Student: The target is the Peptidase A2 domain-containing protein from Bacteria, and the sequence may be only one domain of it. The binder is a 78-residue minibinder.
Target sequence: MTSMGLFRVSAHLTGPTGQNETVELLVDTGATFLVVPRALAERLELRPTRMCPIQTAGGRKETWPLAEVRLRLDGQEVTTPCLIAAEGPALLGAVALESLLLAADPVARRLVPVEGFVGSSPPRSPVHRAA
Starting binder sequence: QPLSKEEMEKIISFFKNSEQGKEFFRDMFPDMSDKEKKDLLENSTDKEFEEFLEKYFEEYPEDAENAKVLVSFVAKQQ

Here is the predicted structure of the unmutated complex.
């Protein structure tokens, strides 16, 4: 049994109508998106904009409501997609972490800054589809 | 748990009677063909649509729970 990498951080979430809360998020880099449980999503007045297919352990895709929320963490703020879960803990997933330029340090059980990448300067040619 | 009668009525009305709802329906059933989705949205009675959803949610109870979540948020949109 390993407990490596899972830890909690405090973050501030703001919904589209200005409702906001400071919440504990479980850092889980196995989750693609920020996950907000229904009760918290209701308090933040989140507004689903689509259903999002999510891969399950059984290989079958489920579809979950997807909304957006403003996330503030360590003095930084982004708007990030979030899934609304029927129950369970709030999760801080990979998309939100990358958008904040943070990574999880599983040994130290904390978030650390990372550098962003814009890529190399390509030659001046348009994008081509490989044939 | 299956959707209540009230929840089912709300989600059917949302899916069939709004363009946003039709988009959510198409997203929710990624493995269903576009032809089948269109047929259900445009050519089914509400009773036939309900029977489809009941059968689907019996087979996939996690999707029923996710639909209940959706209903709780879309009902607030009028």
């Amino acid at each position: 049994m390993t407990s490596m990498g899972l830890f909690r951080v405090s973050a501030h979430l703001t919904g589209p109508t200005g409702q906001n809360e400071t919440v504990e998020l479980l850092v889980d880099t196995g989750a693609t998106f920020l996950v907000v449980p229904r009760a918290l999503a209701e308090r933040l007045e989140l507004r689903p904009t689509r259903m999002c297919p999510i891969q399950t352990a059984g290989g079958r895709k489920e579809t979950w409501p997807l909304a957006e929320v403003r996330l503030r963490l360590d003095g930084q703020e982004v708007t990030t997609p979030c899934l609304i879960a029927a129950e369970g803990p709030a999760l801080l997933g990979a998309v939100a972490l990358e958008s904040l330029l943070l990574a999880a340090d599983p040994v130290a059980r904390r978030l650390v800054p990372v550098e962003g990448f814009v890529g190399s300067s390509p030659p001046r040619s348009p994008v081509h589809r490989a044939a | 748990q299956p959707l209540s009668k009230e929840e089912m009525e709300k989600i059917i009305s949302f899916f069939k009677n709004s363009e946003q709802g039709k988009e959510f329906f198409r997203d929710m059933f990624p493995d269903m063909s576009d032809k089948e989705k269109k047929d259900l949205l445009e050519n089914s009675t509400d009773k036939e649509f309900e029977e489809f959803l009941e059968k689907y949610f019996e087979e996939y109870p996690e999707d029923a729970e996710n639909a209940k979540v959706l209903v709780s948020f879309v009902a607030k949109q009028q």
How does the starting design sit on the target?

Tutor: Mostly through two helices. On helix 2, the binder's Phe24, Asp27 and Met28 lie against the target strand holding Pro48 to Met51. On helix 5, Asp63 pairs with the target's Arg60, Asn66 hydrogen-bonds to the backbone of the target's Thr63, and Val69, Leu70 and Phe73 cover a greasy area around the target's Pro48, Pro65 and Ile84. Every structure and every outcome here is computed; nobody has made these proteins or measured their binding.

Student: Start with Phe73Leu, near the end of helix 5. What does it do?

Tutor: It scores above the parent sequence, so it becomes the new parent. Phe73 touches the target's Ala41, Glu42, Pro48 and Ile84, and Leu73 touches the same four. Nearby, the binder's Val69 gains contact with the target's Arg38, and Ser72 hydrogen-bonds to Glu42. A plausible reason is that a smaller, non-aromatic side chain still fills this greasy spot while its neighbours settle closer.

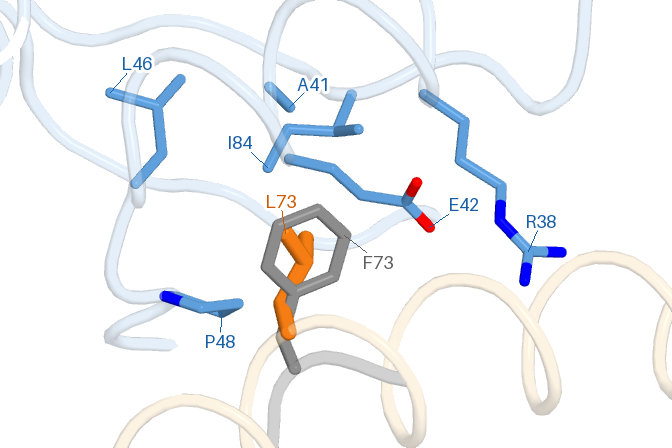
Phe73Leu, with the old side chain gray, the new one orange and the target's Arg38, Ala41, Glu42, Leu46, Pro48 and Ile84 blue. Each close-up shows one of several predicted models, with close polar atoms joined by dashes; the text follows the consensus of the predictions, so the two can differ.

Student: Next comes Phe24Met + Glu51Ala. Residue 24 is on helix 2, and 51 is on helix 4.

Tutor: Predicted binding is stronger, and both changes are carried forward. Met24 keeps all of Phe24's contacts, with the target's Pro48, Thr49, Arg50 and Met51. Residue 51 touches nothing on the target before or after. Elsewhere, Asp63 gains a hydrogen bond to the backbone of Thr63, while Tyr56 loses its bond to Arg60. Methionine is greasy and flexible, which probably suits this strand, but the pair is tested together, so neither change earns the credit alone.

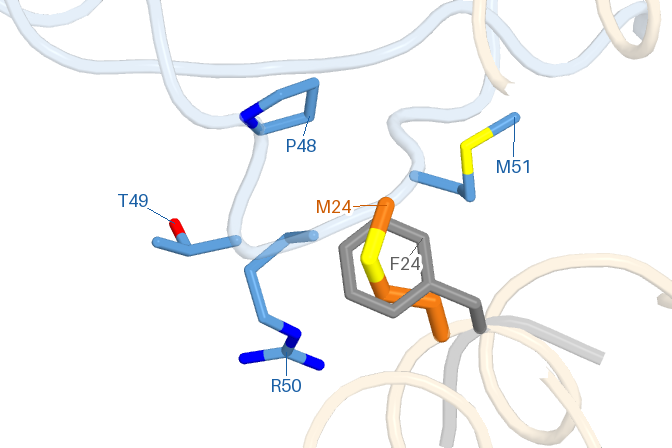
Phe24Met beside the target's Pro48, Thr49, Arg50 and Met51.

Student: Now a variant with four changes: Asp27Glu + Val69Phe + Leu73Phe + Lys76Gln.

Tutor: It ranks far lower, and the parent sequence stays. In the parent, Asp27 forms a salt bridge with the target's Arg50 and hydrogen-bonds to the backbone of Met51, Val69 rests on Pro65, Ile84 and Ala86, and Leu73 fills its greasy spot. The model can't place this variant with confidence, so there are no new contacts to compare. Two added aromatic rings may be too bulky for helix 5, but the four changes can't be separated.

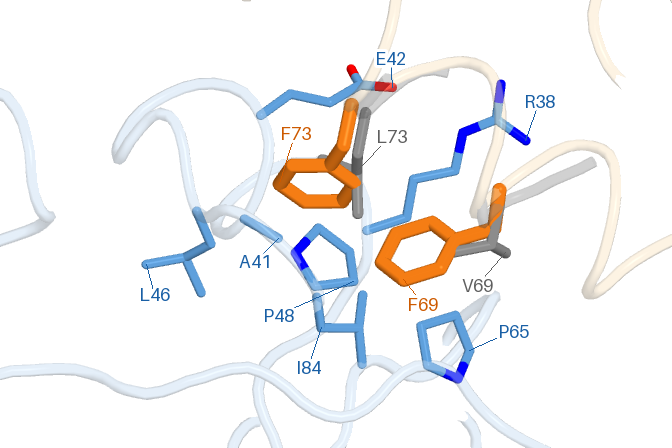
Leu73Phe and Val69Phe, laid onto the earlier design's pose, near the target's Arg38, Ala41, Glu42, Leu46, Pro48, Pro65 and Ile84.

Student: What about Gln1Pro + Ala67Met? Neither parent residue touches the target.

Tutor: Predicted affinity decreases sharply, so the variant is dropped. Pro1 and Met67 make no steady contact either. Around them, Leu70 gains contact with the target's Met51, while Asp63 loses its salt bridge with Arg60 and Tyr60 lets go of that same arginine. Those losses look too modest for so large a drop, and the contacts don't really explain it.

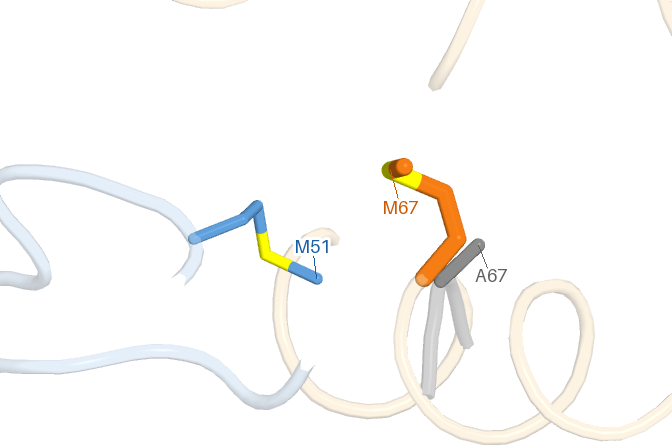
Ala67Met near the target's Met51.

Student: Two neighbours on helix 5 change next: Val69Ile + Leu70Ala.

Tutor: It scores level with the parent sequence, which is kept. Ile69 gains the target's Arg38 but gives up Ile84, and Ala70 trades Pro48 for Pro65. Glu65 gains a salt bridge with Arg38, whereas Asp63 loses the one with Arg60 and Ser72 loses its hydrogen bond to Glu42. The gains and losses may simply cancel.

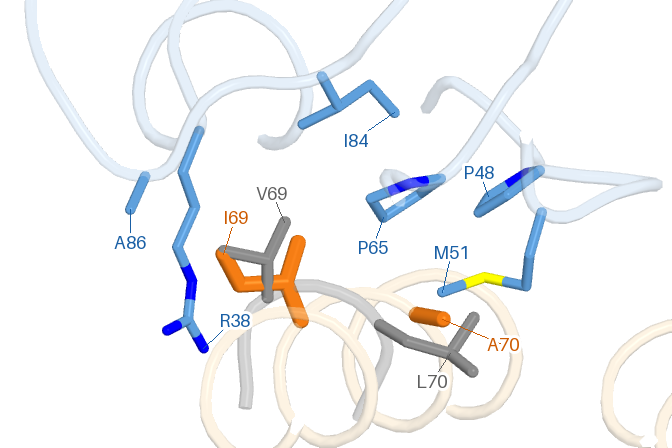
Val69Ile and Leu70Ala near the target's Arg38, Pro48, Met51, Pro65, Ile84 and Ala86.

Student: Here is a pair that alters charge: Glu62Arg + Leu73Glu.

Tutor: This one is expected to hurt badly, and it is not kept. In the parent, the binder's Glu62 pairs with the target's Arg60 but also sits close to the target's own Glu62. Leu73 lies among Ala41, Glu42, Pro48 and Ile84. No trustworthy placement comes out for the variant. One likely problem is that Glu73 would put a negative charge in a greasy spot beside the target's acidic Glu42, though Arg62 could contribute too.

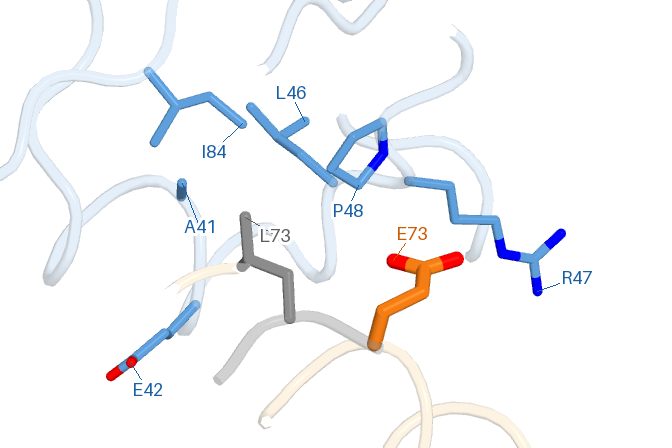
Leu73Glu, laid onto the earlier design's pose, near the target's Ala41, Glu42, Leu46, Arg47, Pro48 and Ile84.

Student: Then Val69Ile by itself, with Leu70 left in place.

Tutor: Predicted binding is weaker, so valine stays. Ile69 keeps the contacts with Pro65, Ile84 and Ala86 and even adds Arg38. The cost shows at the binder's Asn66, which loses its hydrogen bond to the target's Glu62 and its contact with Thr63. Since the same change alongside Leu70Ala comes out level, the larger isoleucine may need a small neighbour at 70.

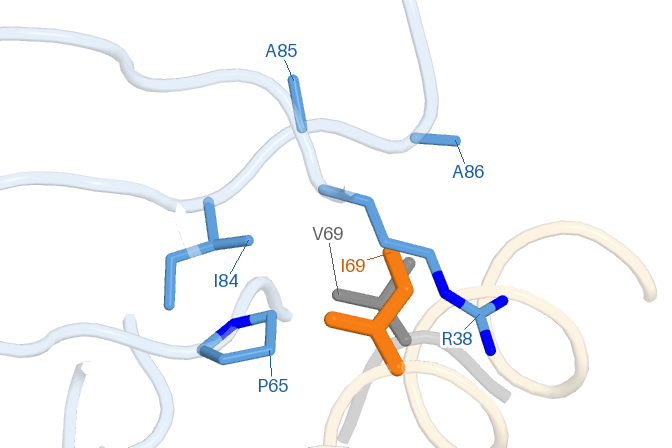
Val69Ile near the target's Arg38, Pro65, Ile84, Ala85 and Ala86.

Student: How does Asp27Ser + Tyr60Glu + Leu73Phe + Gln77Trp fare?

Tutor: It ranks far below the parent sequence and goes no further. The parent's Asp27 holds the target's Arg50 and the backbone of Met51, Tyr60 lies against Arg60, and Gln77 against Arg47. The model is unsure where this variant sits, so the contacts can't assign blame. Serine has no charge to offer Arg50, which is one likely loss among several possible ones.

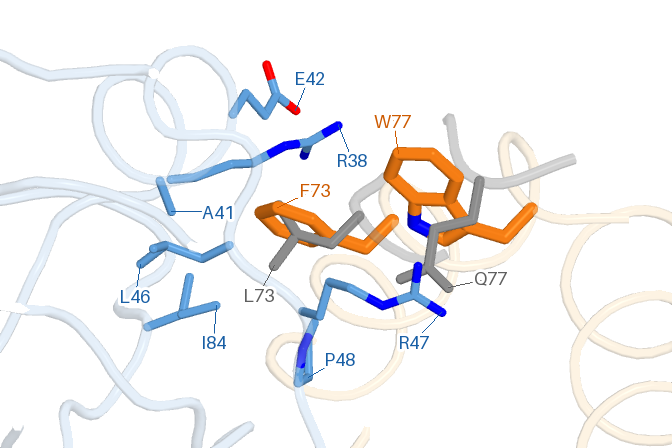
Leu73Phe and Gln77Trp near the target's Arg38, Ala41, Glu42, Leu46, Arg47, Pro48 and Ile84.

Student: Another set of four: Tyr56Phe + Asp63Glu + Lys68Met + Ser72Lys.

Tutor: Predicted affinity falls a long way, and the parent sequence stands. Asp63 bonds to the target's Arg60 and to the backbone of Thr63; Glu63 does neither. Ser72's hydrogen bonds to Arg38 and Glu42 shrink to a graze from Lys72, and Phe56 and Met68 make no steady contact. Glutamate carries the same charge as aspartate, so its extra length is a plausible culprit, but the other three changes cloud the picture.

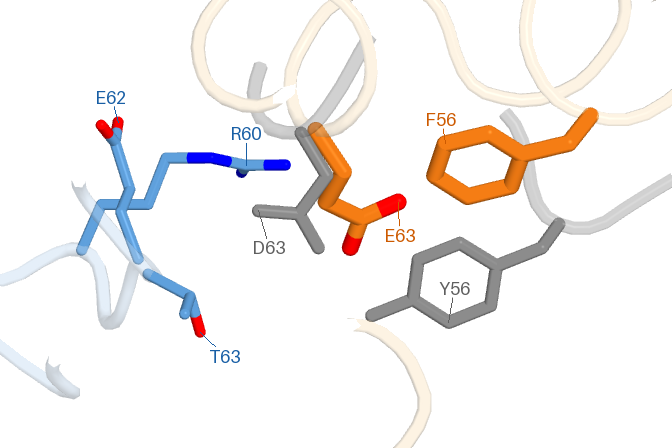
Asp63Glu and Tyr56Phe near the target's Arg60, Glu62 and Thr63.

Student: And Gln20Asn + Glu23Val + Leu73Val + Lys76Glu?

Tutor: It scores below the parent, so none of these is adopted. Asn20 loses Gln20's hydrogen bond to the backbone of the target's Thr49, and Val73 reaches only Pro48 and Ile84, giving up Ala41 and Glu42. Val23 does gain contact with Arg50. Glu76 now lies against the target's Glu42, where two negative charges would be expected to repel. How much each change costs is unknown.

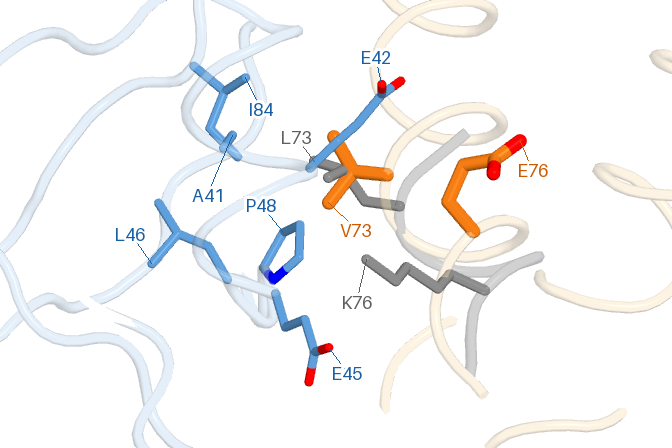
Leu73Val and Lys76Glu near the target's Ala41, Glu42, Glu45, Leu46, Pro48 and Ile84.

Student: The pair at 69 and 70 returns with company: Glu62Gln + Glu65Ile + Val69Ile + Leu70Ala.

Tutor: Predicted binding is stronger, and all four changes enter the parent sequence. Gln62 still rests on the target's Glu62, now without a like charge facing it, which is a reasonable source of the gain. Ile65 only grazes Ala86. Asn66 and Ala70 both touch Pro65, while the salt bridges from residues 62 and 63 to Arg60 disappear. As Val69Ile + Leu70Ala alone comes out level, the improvement seems to depend on Glu62Gln, Glu65Ile or both.

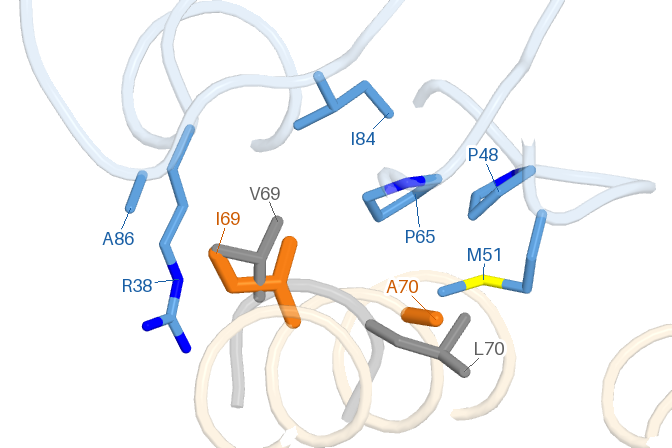
Val69Ile and Leu70Ala, from the four-change variant, near the target's Arg38, Pro48, Met51, Pro65, Ile84 and Ala86.

Student: What if that parent takes Asp27Glu + Glu59Ala + Asp63Ser + Ile69Ser?

Tutor: It ranks far lower and is set aside. Three of the replaced residues matter in the parent's model: Asp27 grips Arg50 and the backbone of Met51, Asp63 bonds to the backbone of Thr63, and Ile69 covers Arg38, Pro65 and Ala86. Glu59 only brushes Arg60. With no dependable pose for the variant, the damage can't be divided up, though a small polar serine at 69 is a poor match for greasy surroundings.

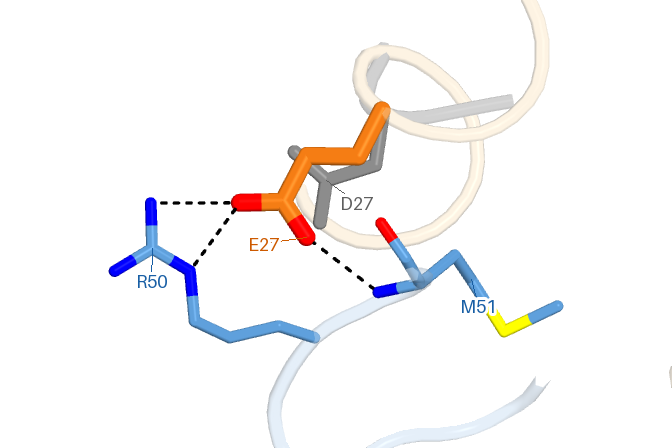
Asp27Glu near the target's Arg50 and Met51.

Student: Next, one change on each main helix: Gln20Leu + Ser72Glu.

Tutor: This variant scores above its parent, and both changes are kept. Leu20 still touches the target's Thr49 but loses Gln20's hydrogen bond to that residue's backbone. Glu72 forms a salt bridge with Arg38, despite sitting near the like-charged Glu42. The new charge pair is the likeliest benefit, though the test doesn't separate it from the leucine.

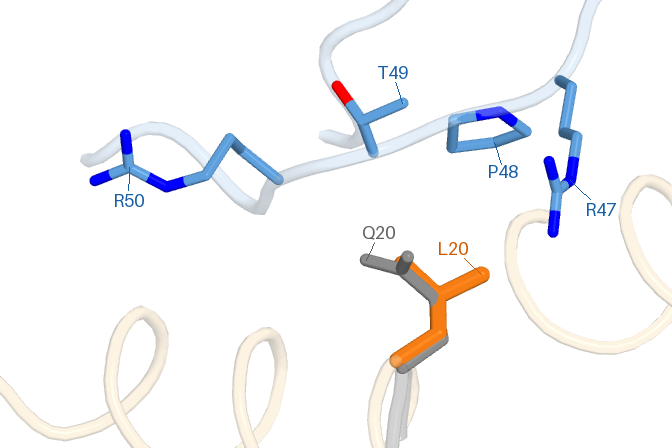
Gln20Leu near the target's Arg47, Pro48, Thr49 and Arg50.

Student: Now some conservative swaps: Met28Leu + Asp63Asn + Ile69Leu + Val74Ile.

Tutor: Predicted affinity decreases, and the parent sequence is retained. That is puzzling, because the contacts hold up or grow. Leu28 still meets Met51 and Thr63, Asn63 keeps its bond to the backbone of Thr63, Leu69 adds Pro65 and Ile84, and Ile74 gains Pro48. Asn63 does lack aspartate's negative charge, but nothing in the contacts singles out a cause.

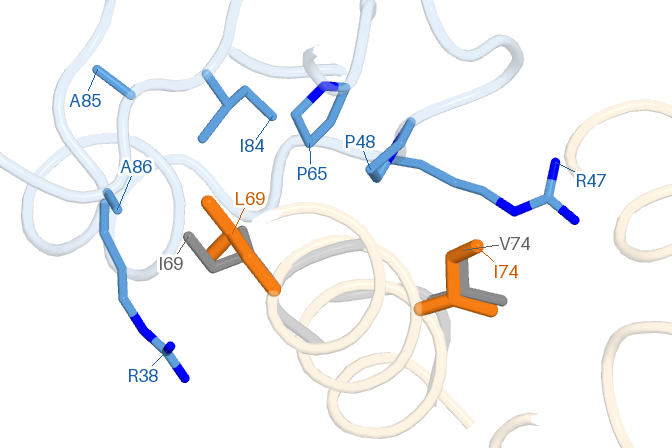
Ile69Leu and Val74Ile near the target's Arg38, Arg47, Pro48, Pro65, Ile84, Ala85 and Ala86.

Student: Ala67Met comes back, this time as Lys47Glu + Ala67Met.

Tutor: There is no real difference in rank, so the parent stays as it is. Met67 now settles against the target's Met51, which Ala67 only skims, and residue 47 is clear of the target either way. One more greasy contact at the edge apparently adds little. The steep drop seen with Gln1Pro + Ala67Met therefore need not come from the methionine.

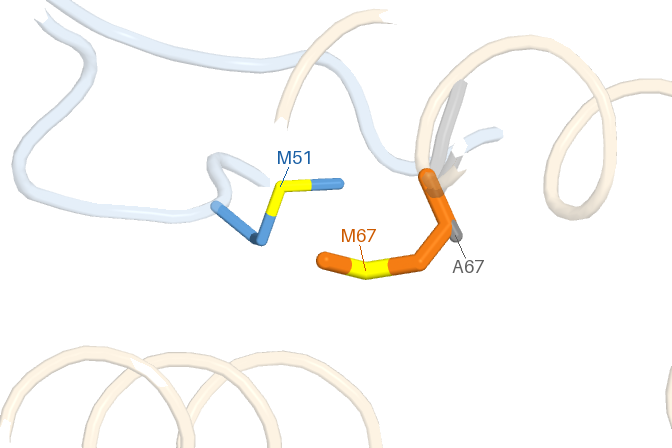
Ala67Met, here paired with Lys47Glu, near the target's Met51.

Student: Back to helix 2, with Leu20Phe + Met24Gln.

Tutor: Predicted binding is much weaker, and the variant is rejected. Phe20 touches Thr49 and adds Arg50. Gln24 bonds to the backbone of Met51 but loses contact with Pro48 and Thr49. Worse, Asp27 loses its salt bridge with Arg50 and its hydrogen bond to the backbone of Met51. Polar glutamine probably suits this strand less than methionine, yet the bulkier Phe20 may also play a part.

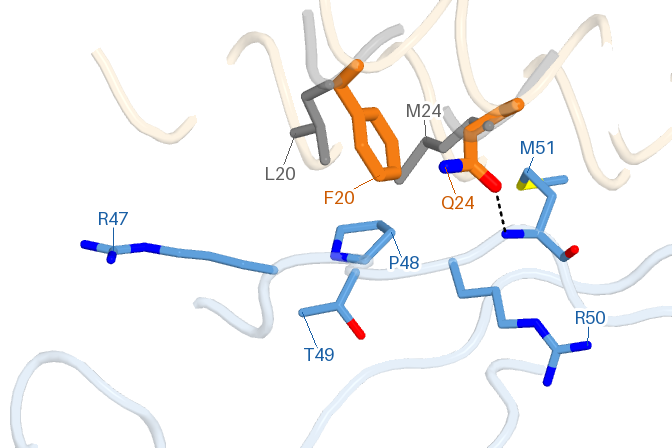
Met24Gln and Leu20Phe near the target's Arg47, Pro48, Thr49, Arg50 and Met51.

Student: And Ala51Lys + Gln77Asn?

Tutor: It lands level with the parent sequence, which is kept. Lys51 stays away from the target, as Ala51 does. Asn77 gives up Arg47 but hydrogen-bonds to the backbone of Glu45 and Leu46, a fair exchange of polar contacts by the look of it.

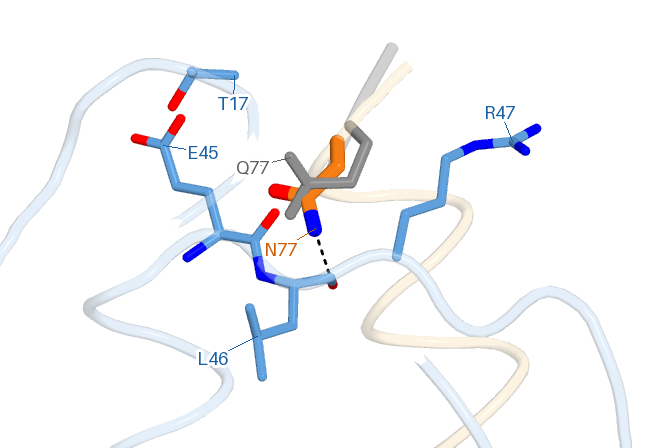
Gln77Asn near the target's Thr17, Glu45, Leu46 and Arg47.

Student: A single change now: Asn66Leu, in the middle of helix 5.

Tutor: It is expected to hurt severely, and asparagine stays. Asn66 hydrogen-bonds to the backbone of the target's Thr63 and touches Thr63, Trp64 and Pro65. Leucine can't make that hydrogen bond with its side chain, which is the likely reason. The model has no firm pose for the variant, but with only one change, the loss clearly belongs to position 66.

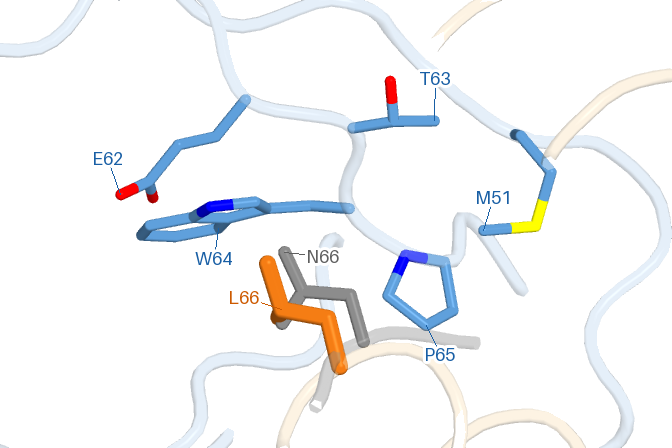
Asn66Leu near the target's Met51, Glu62, Thr63, Trp64 and Pro65.

Student: And Leu20Met + Asp63His?

Tutor: The variant ranks far below the parent sequence, which remains unchanged. Met20 keeps the contact with Thr49. His63 shifts to the target's Glu62 and loses the hydrogen bond to the backbone of Thr63. That lost bond is the clearest visible damage, though Leu20Met can't be fully excused.

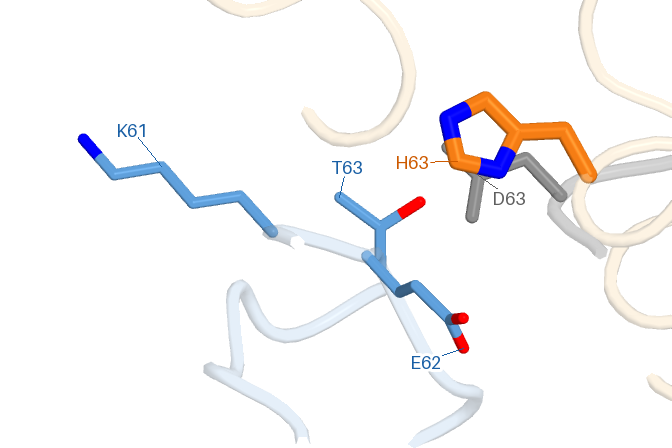
Asp63His near the target's Lys61, Glu62 and Thr63.

Student: So which sequence ends up best?

Tutor: The parent that took on Gln20Leu + Ser72Glu. It ranks far above the starting design, and its interface is modelled with confidence.
Final binder sequence: QPLSKEEMEKIISFFKNSELGKEMFRDMFPDMSDKEKKDLLENSTDKEFEAFLEKYFEEYPQDAINAKIAVELVAKQQ

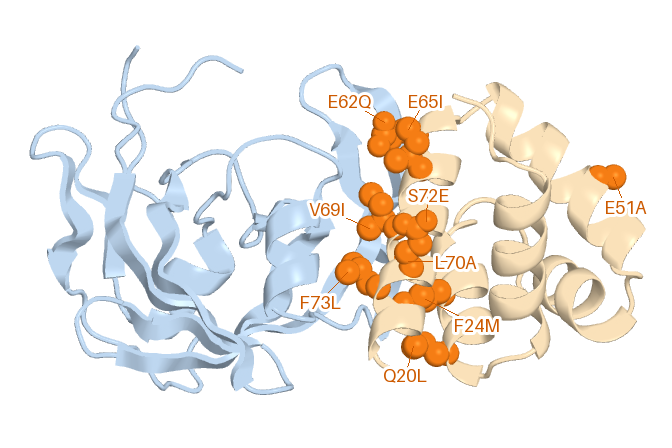
The whole final complex, target pale blue and binder pale orange, with the side chains that differ from the start as orange spheres.

Student: What does this target want from a binder, then?

Tutor: The predictions favor two helices, each mixing greasy contacts with a few well-placed polar ones. On helix 2, position 24 wants a flexible greasy side chain against the target's Pro48 to Met51; methionine does well there, and the variant with glutamine does badly. Aspartate at 27 pairs with Arg50 and holds the backbone of Met51. Every variant replacing it, with glutamate or serine, falls far behind, though always alongside other changes. Leucine at 20 sits in the best design, but its own share is unproven.

Student: And helix 5?

Tutor: Asn66 is the firmest lesson, because its loss is tested alone. Keep aspartate at 63 for the backbone of Thr63: glutamate, serine, asparagine and histidine all appear in weaker-ranked variants, again never alone. Position 73 favors leucine over phenylalanine in a direct test, and variants carrying valine or glutamate there also rank lower. At 69, a mid-sized greasy residue looks best, with isoleucine apparently needing a small partner such as alanine at 70.

Student: What about charge?

Tutor: Match it to the target's. Glutamate at 72 can pair with Arg38, and lysine at 76 with Glu42. Avoid adding negative charge next to Glu42 without a nearby positive partner, and prefer a neutral glutamine at 62, facing the target's Glu62. Positions 47 and 51 make no contact and seem tolerant, so they offer little to gain. These remain predicted preferences, and the ones drawn from combined changes deserve testing one at a time.